# Designing a nanobody against a helical repeat surface: a tutorial in single steps

A tryptophan on a helix is the most distinctive residue of this site: broad, flat, aromatic, and able to bury greasy side chains. It belongs to a tetratricopeptide repeat protein from *Megasphaera stantonii*, of a family built from stacked pairs of helices that often serve as docking surfaces. The binder is a nanobody, numbered sequentially along the chain shown.

Target sequence: MRPQNNLGYLYEMGKGVEKDEARAAALYEQAAFAGDGPAQNNLGQLYRDGRGVAQDLQQAAYWFALSAASGYTEGIKNYIHALEHGEGVRQDTQQAAYWHNMLHELEKP

Starting nanobody: QVQLQESGGGLVQAGGSLRLSCAASGNIRGIFITGWYRQAPGKEREFVAGILGERFTSYADSVKGRFTISRDNAKNTVYLQMNSLKPEDTAVYYCAVFVINPRGVGEDNDYWGQGTQVTVSS

Co-folded model of the target and the binder:
Amino acid sequence: MRPQNNLGYLYEMGKGVEKDEARAAALYEQAAFAGDGPAQNNLGQLYRDGRGVAQDLQQAAYWFALSAASGYTEGIKNYIHALEHGEGVRQDTQQAAYWHNMLHELEKP
Amino acid sequence: QVQLQESGGGLVQAGGSLRLSCAASGNIRGIFITGWYRQAPGKEREFVAGILGERFTSYADSVKGRFTISRDNAKNTVYLQMNSLKPEDTAVYYCAVFVINPRGVGEDNDYWGQGTQVTVSS
């Protein structure tokens, strides 16, 4: 886990620090560029919602795709949603089918 | 520019085996899924199996335990070993590649082969 992701979460939620979504995005970005799946998902959510950064659905889908490729299940769920609804990425139900089956495999007890 | 060529289809009796191959020509840059899909007459195309990298494999419930997807990077080829074939496996089988990392590849992110026929007789 990247320390920048953990610190980003504290700033996103205002835990022990004044809430600062722009700083959270910057910290998530550092960890996301280093390949941290959870940070990639968190950064994607900020882009999707326009929190700390201007809303950008294409950036959101990009970061969700990388998070999914790392095997992070929340990233996979967000990427499936983007693919099925064409949010920031061309609608692609065939690729979504792959991810649905992969998620099922990863969430097996 | 990527071209996919399937091979290995044919006619086989129920209970038999076939091995499909999907050879890619050209360079696929970035992170990508290679998958097998199939379409029977009058039905929609459905997912069969997929592989991301060398370790994230996934199968449709209808083929789990009978089909195995594998990858030979030296030959730039993905295989589908199909065992214990049933008449309901009869379909045209398509290879597909989905590029995940668009910053490393052009705007065409999906590539499909022309298909190979698999016919399973009872």
């Amino acid at each position: 886990m990247r320390p920048q992701n953990n610190l980003g979460y504290l700033y996103e939620m205002g835990k022990g620090v004044e809430k600062d979504e722009a700083r959270a995005a910057a910290l998530y970005e550092q960890a996301a560029f280093a390949g941290d799946g959870p940070a990639q998902n968190n950064l994607g959510q900020l882009y999707r919602d326009g929190r700390g950064v201007a809303q950008d659905l294409q950036q959101a889908a990009y970061w969700f795709a990388l998070s999914a490729a790392s095997g992070y299940t929340e990233g996979i769920k967000n990427y499936i949603h983007a693919l099925e609804h064409g949010e920031g990425v061309r609608q692609d139900t065939q690729q979504a089918a792959y991810w649905h089956n992969m998620l099922h495999e990863l969430e097996k007890p | 520019q990527v071209q996919l060529q399937e091979s290995g289809g044919g006619l086989v009796q129920a209970g038999g085996s076939l091995r499909l191959s999907c050879a890619a020509s050209g360079n696929i840059r970035g992170i990508f899924i290679t998958g097998w899909y199939r379409q029977a007459p009058g039905k929609e195309r459905e997912f069969v199996a997929g592989i991301l990298g060398e370790r994230f494999t996934s199968y449709a419930d209808s083929v789990k335990g009978r089909f195995t997807i594998s990858r030979d990077n030296a030959k730039n080829t993905v295989y589908l070993q199909m065992n214990s074939l049933k008449p309901e496996d009869t379909a045209v089988y398509y290879c597909a590649v989905f590029v995940i990392n668009p910053r490393g590849v052009g705007e065409d992110n999906d590539y499909w082969g022309q298909g190979t026929q698999v016919t399973v007789s009872s």

The tryptophan is Trp99 of the target. In the starting model it met two binder residues, Ile33 in the first binding loop (CDR1) and Leu52 in the second (CDR2). Around it lay the target's Ala69, Tyr98 and Met102, with a more polar edge formed by Arg90, Asp92, Gln94 and Gln95. The binder's third loop (CDR3) reached that edge through Phe98, and Ala65 through Ile100.

All structures and effects below are computed by a structural model; they are likely, but no experiment has verified them.

Each trial changed the template, meaning the best design so far, and a mutation was kept only if the prediction improved.

## Trial 1: I100L

I100L, in CDR3, was predicted to bind far more weakly than the template, which stayed unchanged. Ile100 had rested against the target's Ala65. With leucine there, the model no longer settled on a dependable placement, so no new contacts can be read. The two side chains are equal in size and greasiness, so the likely problem was shape: isoleucine branches closer to the backbone.

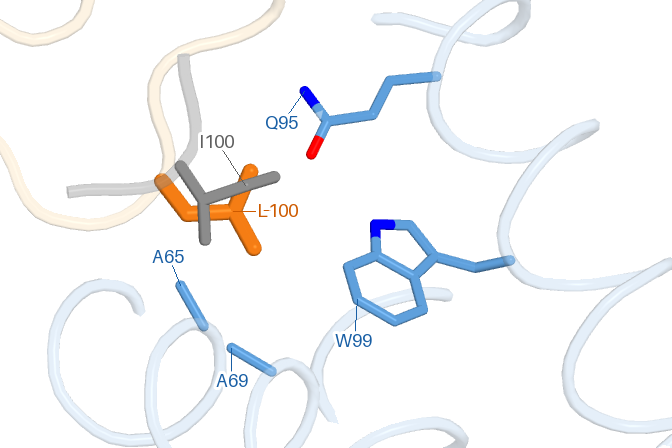
I100L in close-up, with the old side chain gray, the new one orange and the target's residues, including Ala65 and Trp99, blue. Here and below, any dashes link polar atoms that lie close in one sampled model; a bond that most other predictions lack is treated as absent in the text.

## Trial 2: F56V/R103Q

The pair F56V/R103Q was predicted to bind far worse than the template, and neither mutation was kept. Phe56, in CDR2, had covered the target's Gly71 and Met102, while its backbone hydrogen-bonded to Tyr98. Arg103, in CDR3, had no steady partner. The variant gave no reliable interface. Valine is much smaller than phenylalanine and may have left Met102 poorly covered, but the trial cannot separate the two mutations.

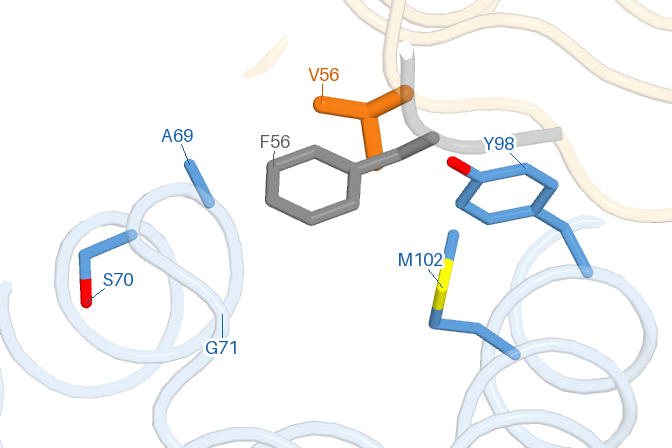
F56V in close-up, with the target's Gly71, Tyr98 and Met102 among the residues drawn.

## Trial 3: I51L/F98N

Joining I51L in CDR2 to F98N in CDR3 gave a design predicted to bind far more weakly, so the template stood. The binder's Ile51 had only grazed the target's Tyr98, whereas its Phe98 had lain against Gln94 and Gln95. No trustworthy placement remained for the variant. Asparagine is small and polar, and probably could not replace the broad contact of an aromatic ring. Still, the share owed to I51L is unknown.

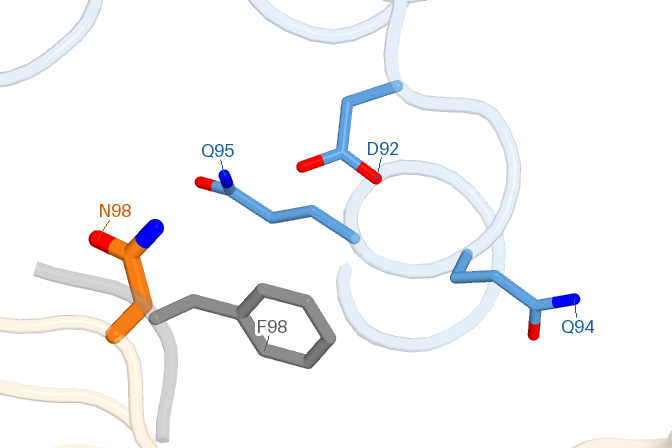
F98N laid onto the earlier design's pose, beside the target's Asp92, Gln94 and Gln95.

## Trial 4: G50V/T57S

With G50V/T57S, both in CDR2, binding was predicted to be far worse, and the template was retained. Gly50 had brushed the target's Tyr98, and Thr57 had lightly touched Met102 and Glu105. The model lost confidence in the placement altogether. Valine adds bulk where glycine has no side chain, which may have caused crowding. Serine is only slightly smaller than threonine, but its effect was not isolated.

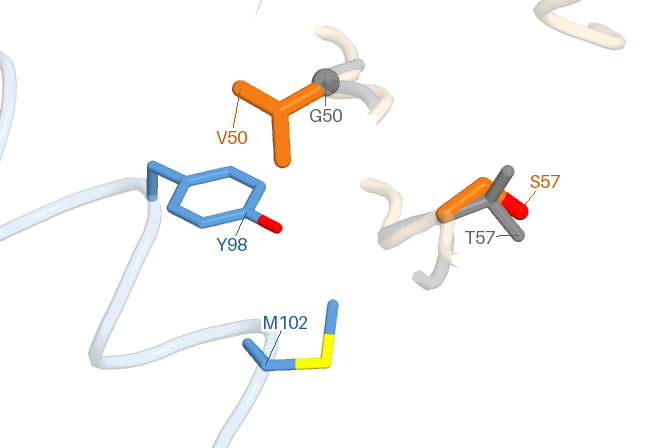
G50V and T57S laid onto the earlier design's pose, near the target's Tyr98 and Met102.

## Trial 5: L52F

L52F, a single mutation in CDR2, was predicted to bind far more weakly than the template and was dropped. Leu52 had nestled against the target's Ala69 and Trp99. Phenylalanine left the model without a dependable interface. Both side chains are greasy, so greasiness alone was not enough here; the larger ring was probably too bulky for the space.

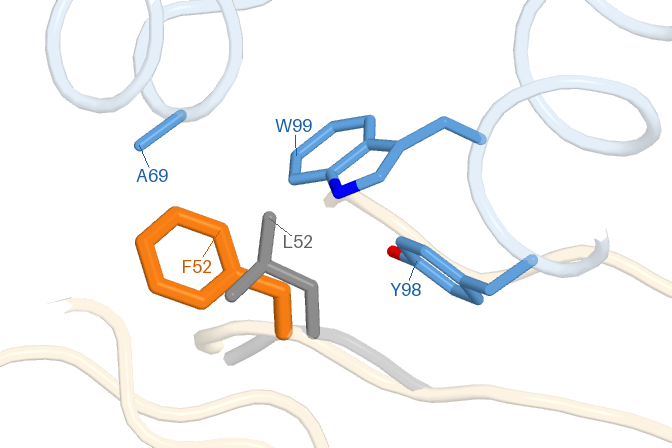
L52F in close-up, facing the target's Ala69, Tyr98 and Trp99.

## Trial 6: I33E/P102T

I33E in CDR1, made together with P102T in CDR3, was predicted to bind far worse, leaving the template as it was. Ile33 had touched the target's Gln95, Tyr98 and Trp99, and Pro102 had leaned on Tyr62. Neither contact could be traced in the variant, whose placement was unreliable. Glutamate puts a negative charge beside two aromatic residues, a plausible source of trouble, though P102T may have contributed.

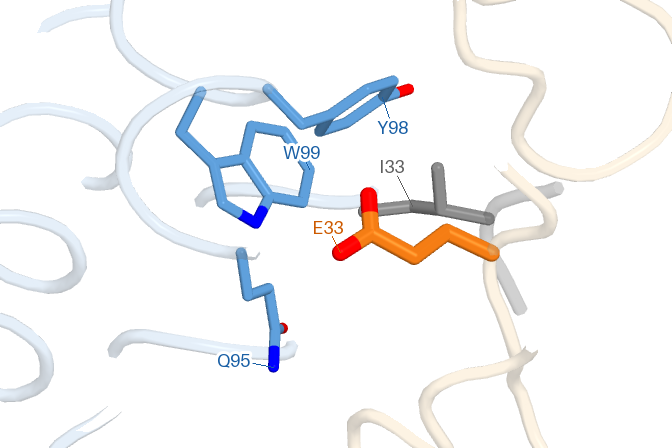
I33E in close-up, with the target's Gln95, Tyr98 and Trp99.

## Trial 7: L52F/F98L

The combination L52F/F98L was predicted to bind far more weakly than the template, which carried on unchanged. Leu52 had covered the target's Ala69 and Trp99, while the binder's Phe98 had covered Gln94 and Gln95. Again the model found no placement to trust. L52F had already failed alone, so it could account for this result by itself; whether leucine is tolerable at position 98 remains open.

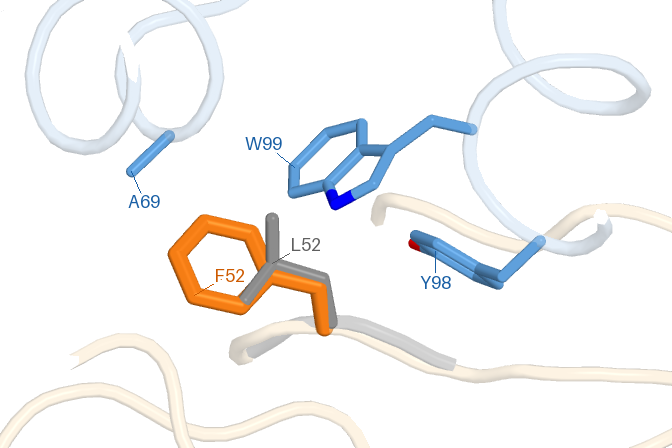
L52F in close-up, again with the target's Ala69, Tyr98 and Trp99.

## Trial 8: T57I

T57I, in CDR2, was predicted to bind far better than the template and became the new one. Thr57 had lightly touched the target's Met102 and Glu105; Ile57 touched only Met102, and just as lightly. Elsewhere, the binder's Phe98 gained contact with Asp92. Isoleucine is greasier than threonine and so should suit Met102 better, but these small changes do not explain so large a gain.

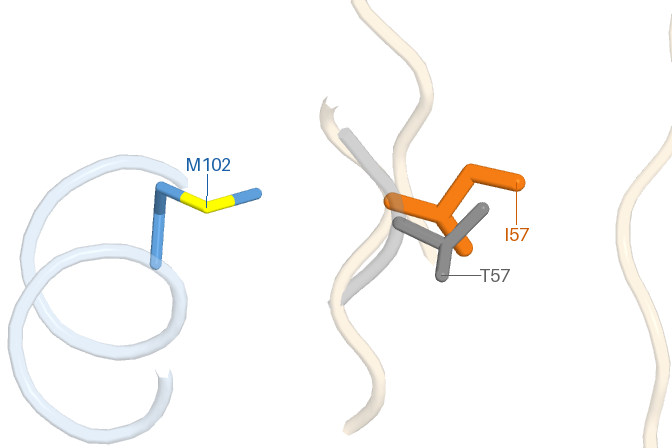
T57I in close-up, beside the target's Met102.

## Trial 9: G50Y

G50Y, also in CDR2, was predicted to bind far more weakly than the template, so Gly50 stayed. The glycine had only brushed the target's Tyr98. With tyrosine in its place, the model offered no dependable interface. Since tyrosine is far larger than glycine, lack of room is the simplest explanation.

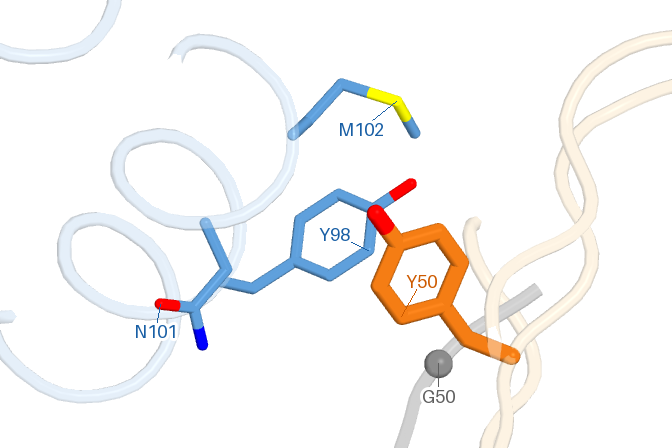
G50Y in close-up, with the target's Tyr98, Asn101 and Met102.

## Trial 10: N101V/D110T

The CDR3 pair N101V/D110T was predicted to bind more tightly than the template, and both mutations were carried forward. Asn101 had no steady contact, and Val101 grazed the target's Tyr62. Asp110 had formed a salt bridge with Arg90 but sat close to the negatively charged Asp92; Thr110 instead hydrogen-bonded to Asp92. A hydrogen bond between the binder's Arg103 and the target's Gln59 was lost. Removing the repulsion from Asp92 may have outweighed the lost salt bridge, though the pair was not tested apart.

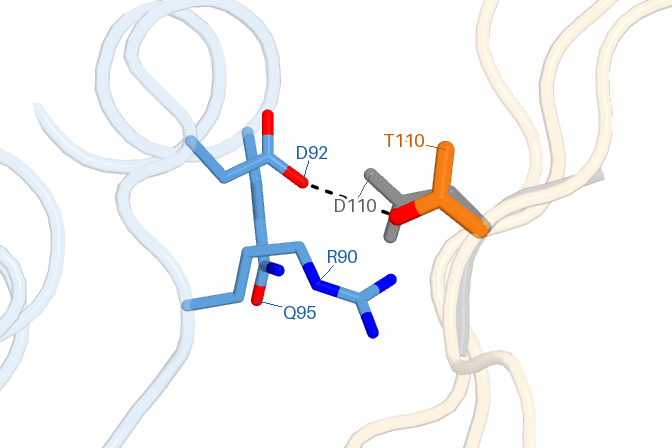
D110T in close-up, near the target's Arg90, Asp92 and Gln95.

## Trial 11: Y59A/D108R

Y59A in CDR2 and D108R in CDR3 together were predicted to bind worse than the template, and neither was kept. Tyr59 had skimmed the target's Asn101; Ala59 skimmed Asn101 and Glu105. Asp108 had made a salt bridge with Arg90, and Arg108 had no steady contact. The whole binder also shifted. Swapping an attraction to Arg90 for a repulsion is a likely cause, but Y59A cannot be excluded.

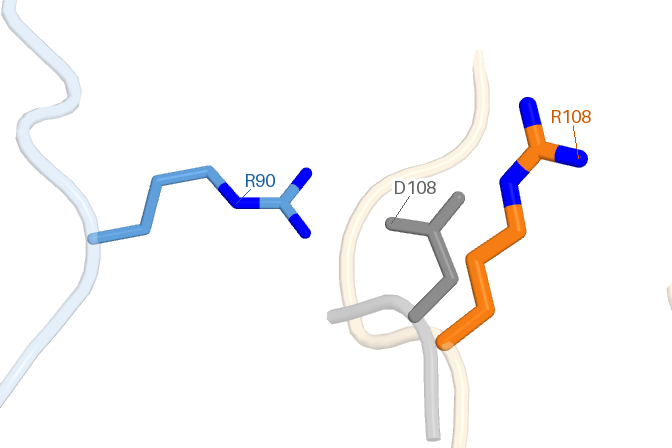
D108R in close-up, opposite the target's Arg90.

## Trial 12: I100E

I100E, in CDR3, was predicted to bind far more weakly than the template, so Ile100 remained. The isoleucine had rested on the target's Ala65. Glutamate moved over to Tyr79, touching it and forming a hydrogen bond. That new bond evidently did not compensate, perhaps because a charged group is costly to bury near greasy residues.

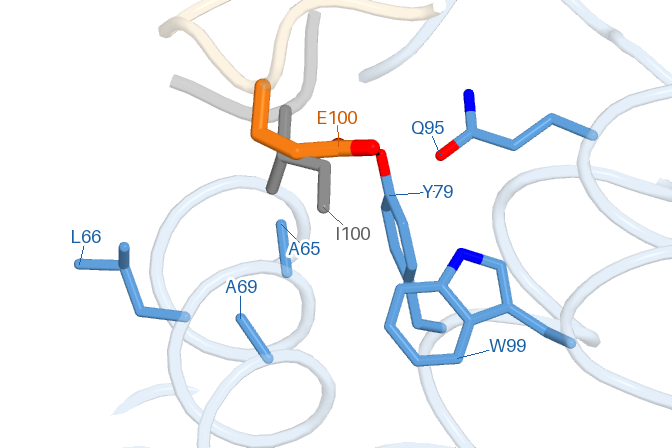
I100E in close-up, with Ala65, Leu66 and Tyr79 among the target residues drawn.

## Trial 13: F56L/N109P

F56L in CDR2, paired with N109P in CDR3, was predicted to bind better than the template, and both entered the new one. Phe56 had covered the target's Ser70, Gly71 and Met102; Leu56 covered Ala69, Gly71 and Met102, with its backbone still hydrogen-bonded to Tyr98. Pro109 grazed Arg90, where Asn109 had touched nothing steadily.

Other binder residues gained contacts: Phe47 with Ala97, Val101 with Leu66, and Thr110 with Arg90 through a hydrogen bond. Ile31 lost Ala69, and Pro102 lost Tyr62. Trading Ser70 for Ala69 gave the greasy side chain a greasier neighbor, which may have helped, but the credit cannot be divided.

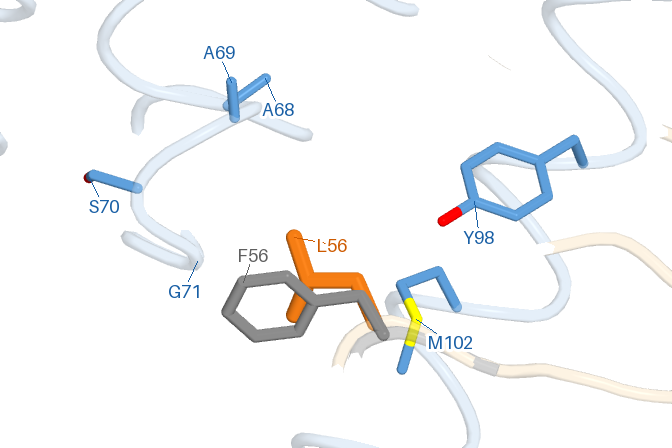
F56L in close-up, with the target's Ala69, Ser70, Gly71 and Met102 among the residues drawn.

## Trial 14: V101I

V101I, in CDR3, was predicted to bind about as well as the template, so valine was kept. Val101 had packed against the target's Leu66, and the longer isoleucine reached both Leu66 and Tyr62. Meanwhile, the hydrogen bond from Thr110 to Arg90 disappeared. The added greasy contact and the lost polar one may roughly have cancelled out.

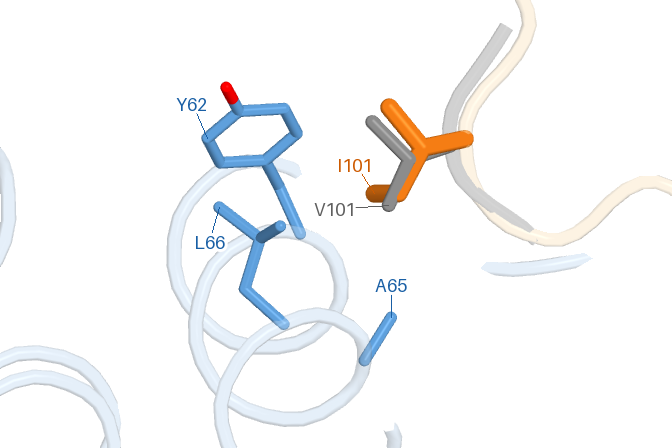
V101I in close-up, with the target's Tyr62, Ala65 and Leu66.

## Trial 15: I33L

I33L, in CDR1, was predicted to bind far worse than the template, and Ile33 stayed. Isoleucine had touched the target's Gln95, Tyr98 and Trp99; leucine kept the first two but lost Trp99. Contacts also vanished between the binder's Phe47 and Ala97, Leu56 and Gly71, and Val101 and Leu66. With size and greasiness unchanged, side-chain shape probably mattered.

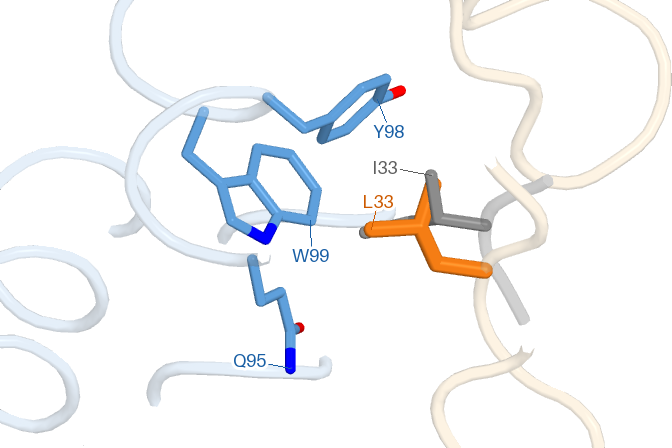
I33L in close-up, facing the target's Gln95, Tyr98 and Trp99.

## Trial 16: L52Y

L52Y, in CDR2, was predicted to bind far more weakly than the template, and leucine was retained. Leu52 had touched the target's Ala69 and Trp99, while Tyr52 kept only Ala69. The hydrogen bond between Thr110 and Arg90 was lost too. As with phenylalanine here, the larger aromatic side chain was probably too bulky.

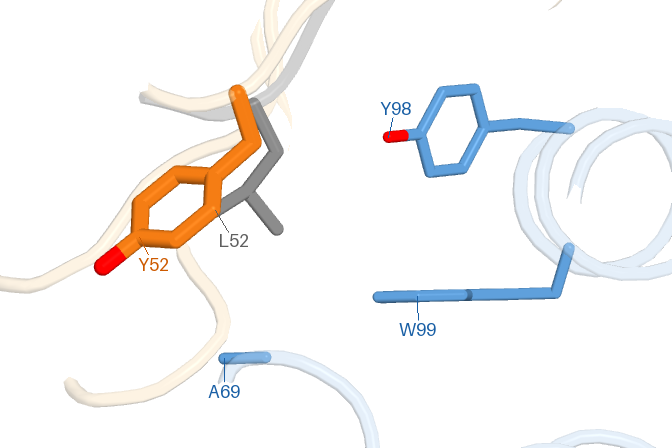
L52Y in close-up, beside the target's Ala69, Tyr98 and Trp99.

## The final design

The best design was the template left by trial 13, carrying T57I, N101V, D110T, F56L and N109P. It was predicted to bind far more tightly than the starting nanobody.

Final nanobody: QVQLQESGGGLVQAGGSLRLSCAASGNIRGIFITGWYRQAPGKEREFVAGILGERLISYADSVKGRFTISRDNAKNTVYLQMNSLKPEDTAVYYCAVFVIVPRGVGEDPTYWGQGTQVTVSS

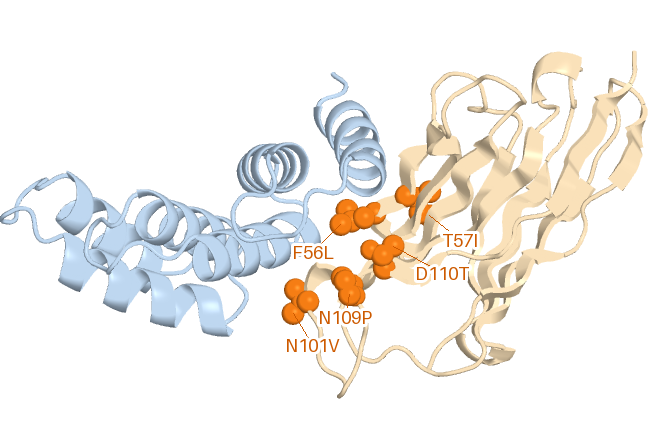
The whole final complex, with the target pale blue, the binder pale orange and the side chains that differ from the start shown as orange spheres.

## What this target wants from a binder

The predictions favor compact, greasy side chains around the target's Trp99. Position 33 favored isoleucine: leucine failed alone, and glutamate failed alongside P102T. Position 52 favored leucine over both phenylalanine and tyrosine. Position 100 favored isoleucine over leucine and glutamate. At these sites, matching greasiness was not enough; size and shape seemed to count as well.

Near the target's Met102, isoleucine at position 57 had the clearest support, having improved the prediction alone. Leucine at 56 did well, but only together with N109P. Glycine at 50 is best left alone: tyrosine failed singly, and valine failed beside T57S.

At the polar edge, charge deserves attention. Threonine at 110 was favored over aspartate near Asp92, though tested with N101V. Aspartate at 108 appears useful opposite Arg90, with the doubt left by Y59A. Valine and isoleucine served about equally at 101. Phenylalanine at 98 is a sensible choice to keep, but its replacements were never tested alone.

Some contacts were never challenged: Lys64 with the target's Glu105, Tyr37 with Gln94, and Phe47 with Tyr98 and Asn101. Keeping them is prudent, not proven. Above all, the predictions advise against bulky side chains at 50 and 52, and against negative charge at 100 and probably 33.